# Reshaping a minibinder against a Paenibacillus AbfB domain

Target, an AbfB domain-containing protein from Paenibacillus: MPGSFIRHYNYQARINANVSPAEDAQFRIVPGLSNATGISFESMNYPGYFLRNNNGNITLVKNDGSTTFRNDATFKRVNGLANASWTSYTSFSNPNLYLRHYNNVLKLEAVVTALDKSDATFREVAQ

Starting minibinder, 82 residues: QPEPLPPEMRAQAFRNYLAELRAAGLGDLSPAEVQRRFDALMEEILGEGPRNGFDPLGLTDEELRERDRRRDERERRRREQQ

The two are predicted to dock like this:
């Protein structure tokens, strides 16, 4: 039974089932803030706020327009590491690092093991 | 139902794209060709329908925690071998 999604909570990115309010788990994919061939994730219930890398932790932060922010919030879709029909996301500025979850927290880390590859593989769905 | 990209956001994406073309040695493309390529890129990124949820392969919270527990146990065993 699917039911877990990337969501924001207290300005941190997490993975949870039964997200309340449901809008915490809704992000609009937009062209990458620092590179148009990449993507950024804008919160649908916090307009102008984006998922960004902060020293390996993924946080929800208001876009301040700076180069550093735009770089930290830009990711690249790649074929899912555990399933090529799904999606993984590298950091555009650190392309060997991937969005992945661990203990319900979303992080940006190198991916080494098969289990890490699964943790870095996502489906993009409508909700 | 898809939401249109706000005009300011689209304008910034276009400026980024122009810089990317210049860096790739394609700074001399005609304005029409640049626009065509940019429009195609936007279609690719935004897709044909709304996709606003990011599901970790349909795993429940319990399944995610169990996978994390197994990883922690393997890591503990590795440390004990040092």

The binder's first two helices lay against the target's Val30 to Thr37. A short binder strand paired with the target's backbone at Ile6, Phe27 and Val125, setting the binder's Phe54 in a hydrophobic pocket. The third helix reached the target's Tyr102 and Asp119.

All structures and effects on binding described here came from computation, not experiment. Each design was built on, and compared with, the best so far, called the reference. Mutations always refer to the binder.

## The helical patch and the loop after the strand

L5I+I45Y sharply decreased predicted affinity. The binder's Leu5 and Ile45 had both rested on the target's Pro31. No reliable pose emerged, so poor fit of the new shapes was only a possible explanation.

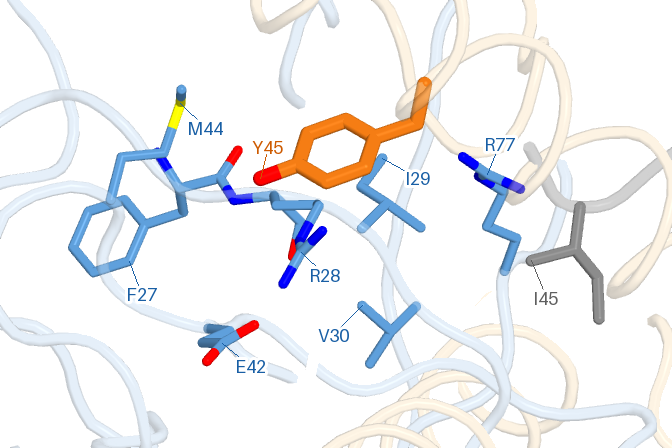
I45Y, overlaid on the reference pose near target Ile29, Val30 and Arg77, with the old side chain gray, the new one orange and target residues blue. These views use one predicted model apiece and draw its polar contacts as dashes; the text counts only contacts that most of the models share.

L46V+P56V left predicted affinity about unchanged, and the reference stayed. Binder position 46 remained marginal. Val56 kept proline's contacts with target Ser4, Ile15, His101 and Phe122 and added a backbone hydrogen bond to Ser4, but the binder's Arg51 lost its salt bridge to target Glu124.

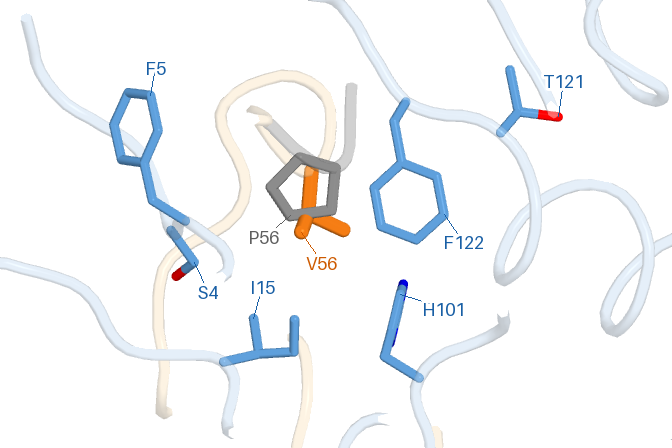
P56V beside target Ser4, Ile15, His101 and Phe122.

E3I+D55R+P56Q was computed to be unfavorable. The binder's Asp55 had formed a salt bridge with target Arg123, which an arginine might repel, though the pose was too uncertain to tell.

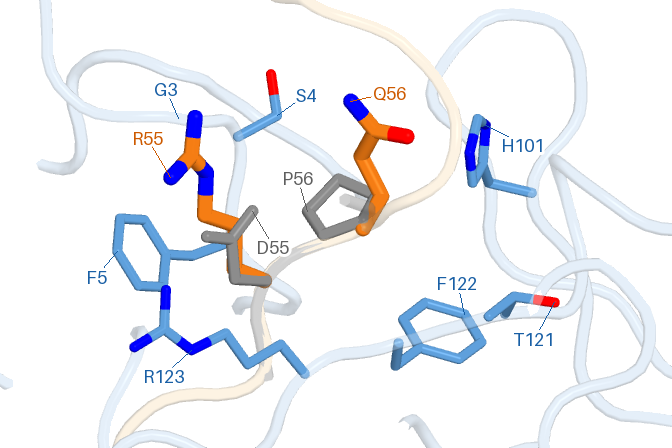
D55R and P56Q near target Phe5, Phe122 and Arg123.

Predicted affinity also fell with E3W+E20R+P56N, again without a dependable pose. The binder's Glu20 had hydrogen-bonded to the backbone of target Ala36. As in the previous design, a polar amide replaced Pro56, perhaps a poor match for its partly hydrophobic site.

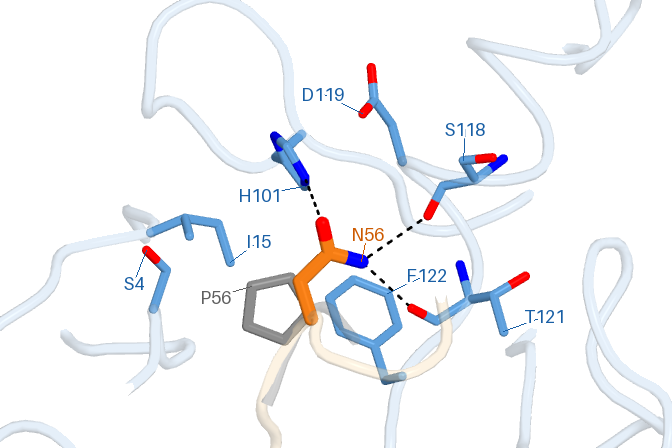
P56N near target Ile15, His101 and Phe122.

P6D+I45E+D68K was predicted to be severely damaging. It put a charge where the binder's Ile45 had covered target Pro31 and reversed the charge of Asp68, which had touched target Tyr102 and Asn103. With no trustworthy pose, the cause stayed open.

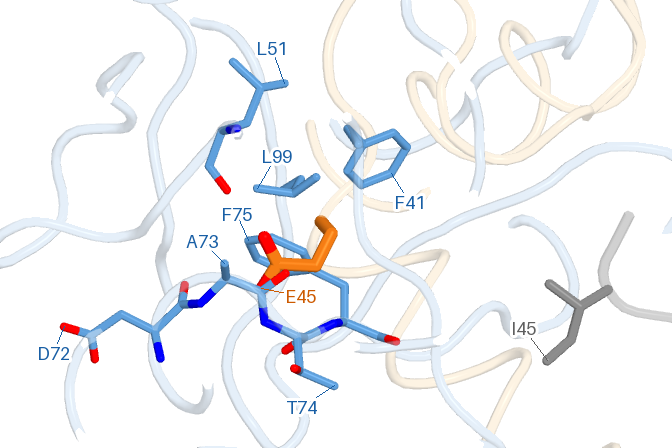
I45E, overlaid on the reference pose, with target Phe41, Leu51 and Phe75.

## The strand and its flanks

N52K+L57E greatly increased predicted affinity and became the reference. Lys52 kept the backbone pairing with target Phe27 and lay against Ile29, as lysine's long aliphatic stem allows, while giving up asparagine's bonds to Val125 and Gln127. The binder's Arg51 now paired with target Gln127 but lost its Glu124 salt bridge. Glu57 retained leucine's contacts with target Trp86 and Thr121 and added Ser118. Neither mutation could be credited alone.

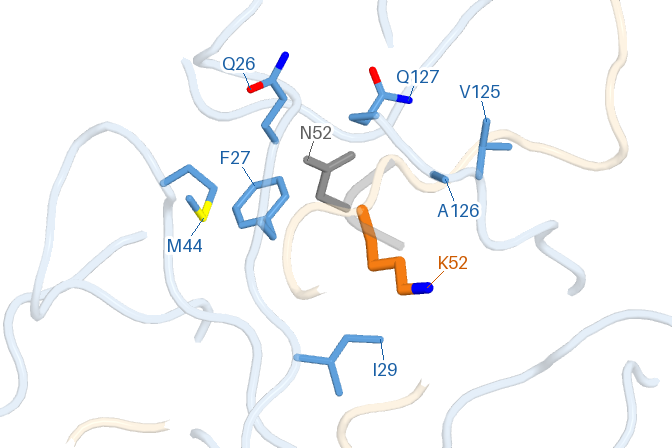
N52K among target Phe27, Ile29, Val125 and Gln127.

P50V+G58L+R71M was predicted to diminish binding. Met71 still touched target Tyr102 but lacked arginine's salt bridge to Asp119 and contact with Leu115, a plausible cost. Val50 moved from target Arg28 to Met44, and Leu58 found no lasting partner.

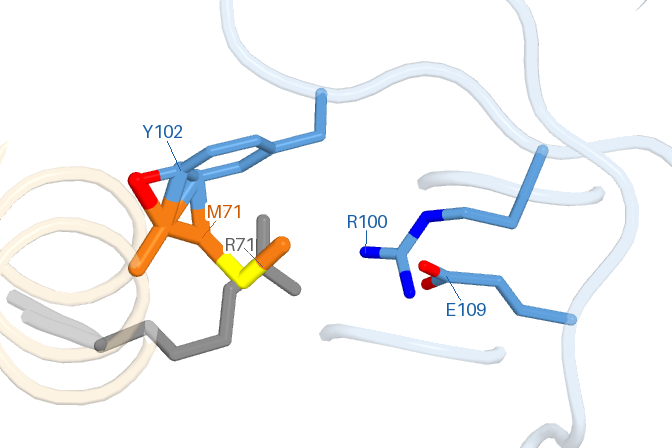
R71M near target Arg100 and Tyr102, with the earlier binder overlaid on the new pose.

With K52Y+F54Y, predicted affinity fell steeply. The binder's Phe54 had nestled among target Ile6, Phe27, Ile29, Phe41 and Tyr89. Both tyrosines only grazed the target, and both positions lost their backbone pairing. The pocket may have had no place for a hydroxyl, although Tyr52 could also have dislodged the strand.

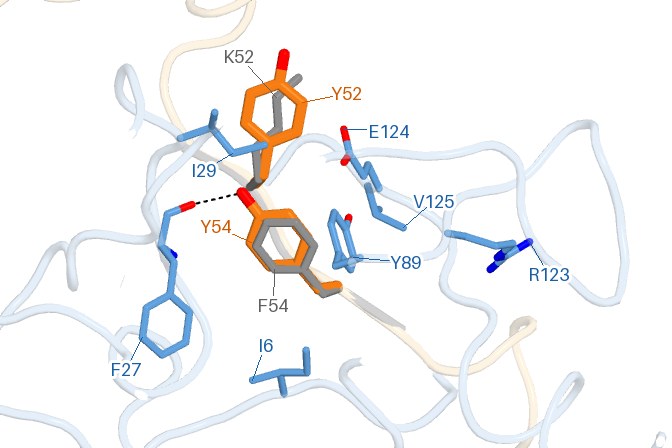
K52Y and F54Y near target Ile6, Phe27, Ile29 and Tyr89.

L5R+L64S+D68E was computed to be strongly unfavorable. Arginine replaced a leucine that had covered target Val30 and Pro31, and the longer Glu68 may have disturbed aspartate's hydrogen bond to the backbone of target Asn103. No credible pose was available to check either idea.

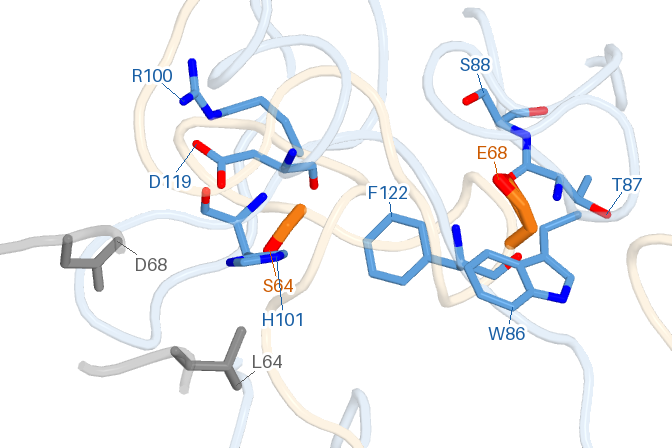
L64S and D68E, overlaid on the reference pose, with target Arg100, His101 and Asp119.

G53I+F54K+D61E raised predicted affinity, and this design became the reference. The strand slid by one residue. Ile53 took over Phe54's backbone pairing with target Ile6 and packed against Ile6, Phe41 and Phe122. Lys54 took Asp55's former place along target Phe5 and Arg123, despite the like charge, and the binder's Pro56 now met target Trp86. Glu61 hydrogen-bonded to target Asn16 and, through its backbone, Asn104. The pocket thus kept a hydrophobic occupant, which probably made losing phenylalanine affordable.

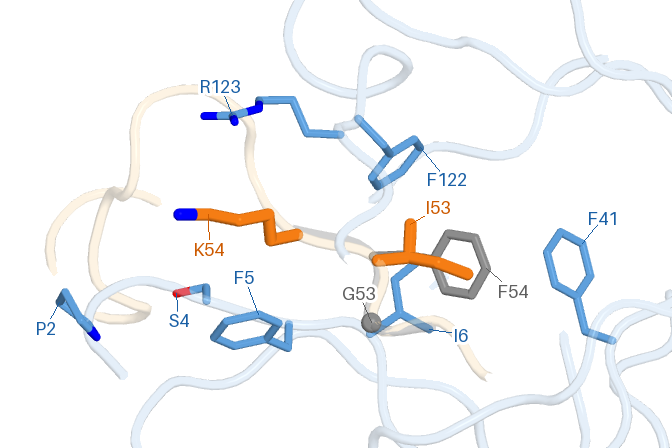
G53I and F54K with target Phe5, Ile6, Phe41, Phe122 and Arg123.

Q12R+K54N+L64Y decreased predicted affinity, even though Asn54 added hydrogen bonds to target Pro2, Ser4 and Arg123. Tyr64 kept leucine's partners, target Ile15 and His101. Arg12 brought a like charge beside target Arg70, and the binder's Glu20 let go of target Ala36, either of which might have outweighed the new bonds.

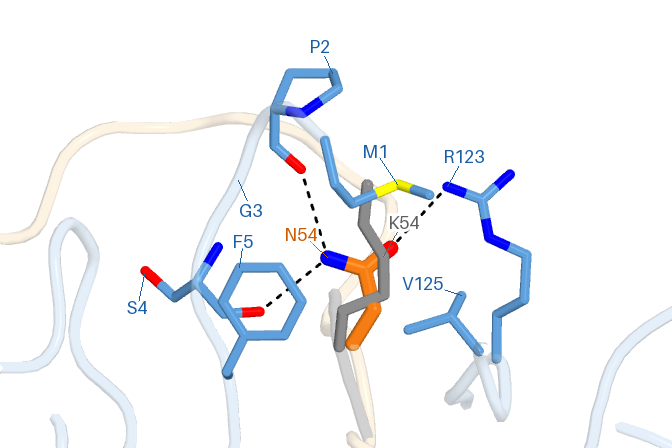
K54N near target Pro2, Ser4, Phe5 and Arg123.

## The helices on either side

M42W+D68F was predicted to diminish binding greatly. Trp42 stayed on target Pro31, but the binder's Leu5 lost that contact, possibly through crowding. Phe68 touched target Tyr102 and Asn103 yet could not supply aspartate's hydrogen bond to the Asn103 backbone.

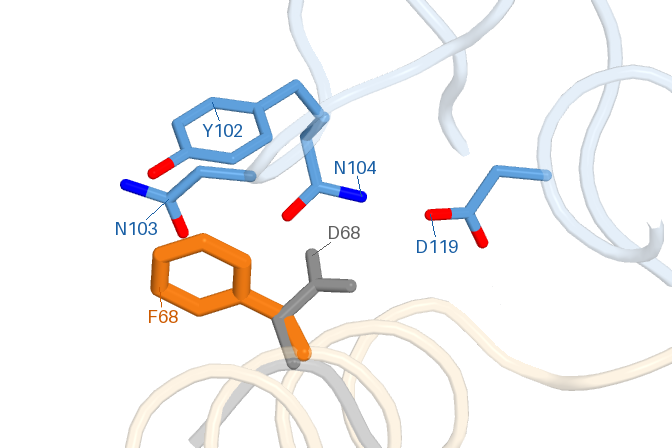
D68F beside target Tyr102, Asn103 and Asp119.

Predicted affinity dropped markedly with Q12I+L41A+I45M. Ile12 and Ala41 no longer held target Arg70 and Ala36, respectively. Met45 kept target Pro31 but traded Ile29 and Val30 for Ile39. Thinner packing across this patch was a likely cause.

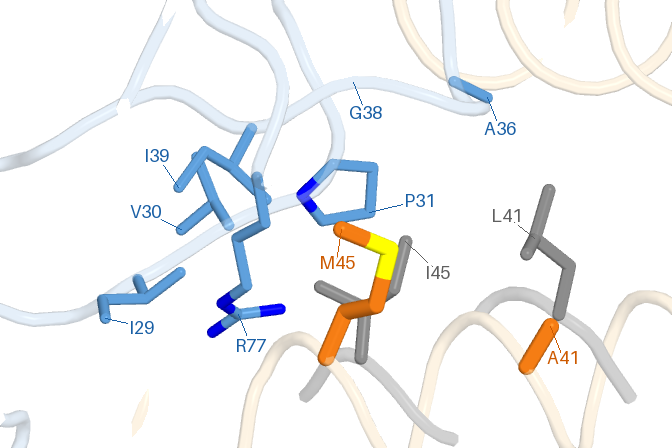
L41A and I45M near target Ile29, Val30, Pro31 and Ala36.

L5R+L64F+R67K was computed to be highly unfavorable. Arg5 abandoned target Val30 and Pro31, and Phe64 left Ile15 and His101 for Ser4. Lys67 preserved the salt bridge to target Asp119 but lost Leu115. Keeping the charge pair apparently did not offset the lost packing.

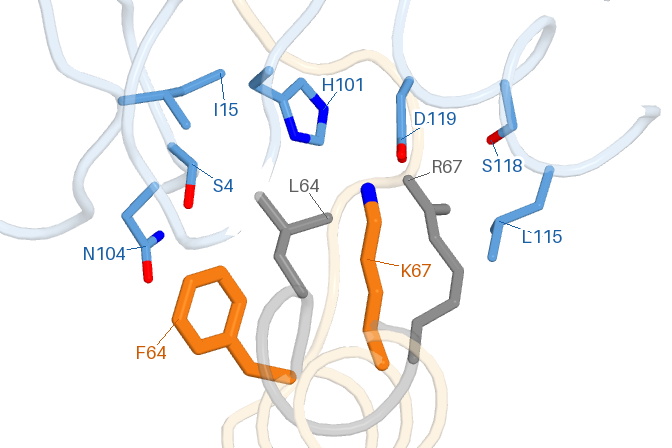
L64F and R67K with target Ile15, His101, Leu115 and Asp119.

## Loops and rim

E3Y+G47S was predicted to be tolerated, without displacing the reference. Tyr3 kept the backbone hydrogen bond to target Arg28 and added packing there, to no evident benefit. Ser47, like glycine, made no persistent contact.

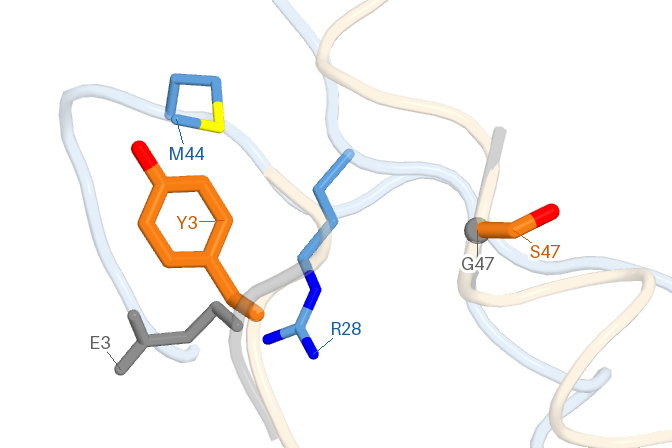
E3Y and G47S, with target Arg28 and Met44.

Predicted affinity decreased with N16Y+P56S. Tyr16 hydrogen-bonded to target Arg70, giving up asparagine's bond to the Leu33 backbone and its contact with Ser34. Ser56 gained hydrogen bonds to target Thr121 but stopped packing against Arg123. Again, new hydrogen bonds seemed not to repay what was lost.

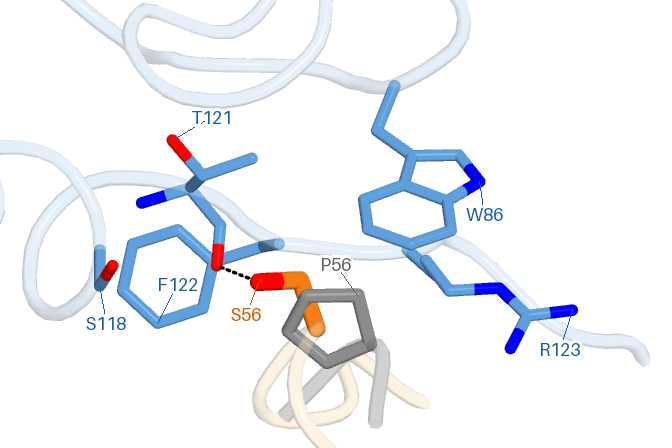
P56S near target Trp86, Thr121 and Arg123.

E3Y+P50W+E61Q was predicted to be very damaging and gave no reliable pose. Since Tyr3 had just been tolerated, suspicion fell on the other mutations. The binder's Pro50 had fitted against target Met44 and Gln127, and Glu61 had hydrogen-bonded to target Asn16 and Ala17.

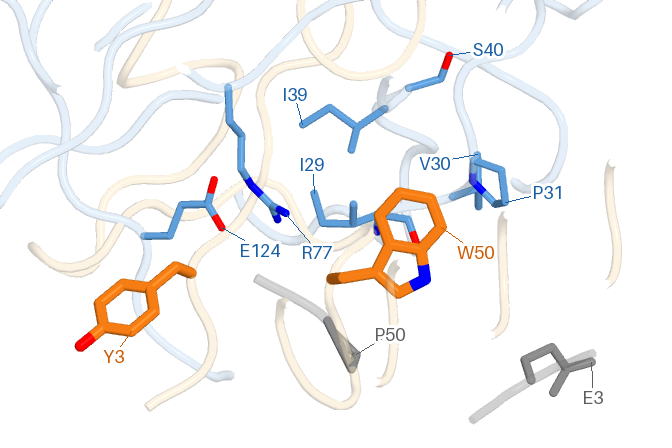
E3Y and P50W, overlaid on the reference pose, with target Ile29, Val30, Pro31 and Arg77.

P6I+E48Y+D68E caused a large fall in predicted affinity. The pose shifted: Tyr48 gave up glutamate's salt bridge to target Arg77 and settled on Ile29, Val30 and Pro31, while the binder's Leu5 left that patch. Glu68 lost target Tyr102 and Asn103, and Ile6 made no stable contact. The new aromatic packing seemed to come at the expense of the existing fit.

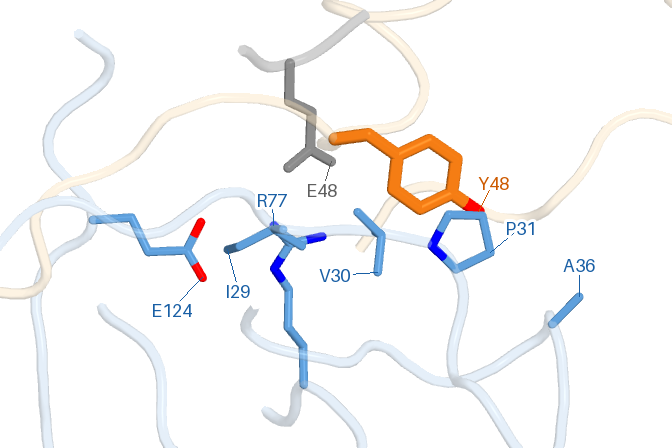
E48Y near target Ile29, Val30, Pro31 and Arg77.

N16H+K54E+P56W had a roughly neutral predicted effect, so the reference stood. Glu54 turned the like-charge pairing with target Arg123 into a salt bridge, and Trp56 extended its contacts to target Ala82, Asn83 and Ser118. His16, however, lost the hydrogen bond to target Leu33. Gains and losses may have cancelled.

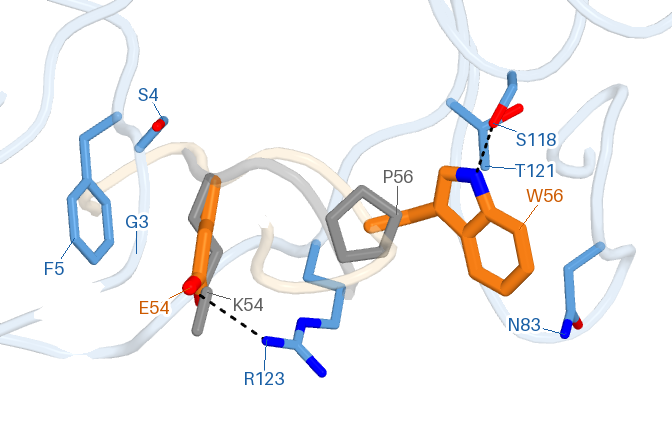
K54E and P56W near target Asn83, Ser118, Thr121 and Arg123.

## The interface as a whole

The best design carried N52K+G53I+F54K+L57E+D61E. Its predicted affinity was far above that of the start, and its interface was modelled with confidence.

Final sequence: QPEPLPPEMRAQAFRNYLAELRAAGLGDLSPAEVQRRFDALMEEILGEGPRKIKDPEGLTEEELRERDRRRDERERRRREQQ

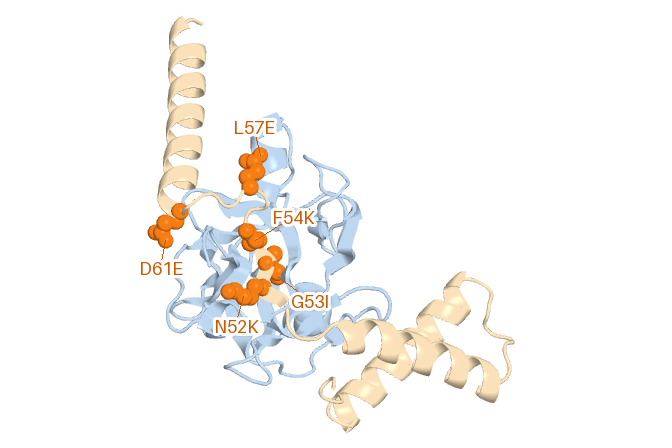
The final complex, with the target pale blue, the binder pale orange and side chains that differ from the start as orange spheres.

Because mutations came in groups, preferences at single positions remained inferences. The predictions favored a binder strand paired with the target's backbone, with a hydrophobic side chain such as Ile53 against target Ile6, Phe41 and Phe122. Lysine suited binder position 52, while position 54 accepted either charge. Designs with proline, valine or tryptophan at 56 held up, whereas those with polar residues there did not.

On one flank, the predictions favored keeping the binder's Leu5, Leu41, Met42 and Ile45 over target Ile29 to Pro31 and Ala36, with Glu48 facing target Arg77. On the other, they favored Glu61 near target Asn16, Leu64 against Ile15 and His101, the short Asp68 at the Asn103 backbone, and Arg67 and Arg71 beside Asp119.

They argued against charge or extra bulk on the target's Val30 and Pro31 patch, against replacing the binder's Asp68, and against giving up established packing for extra hydrogen bonds.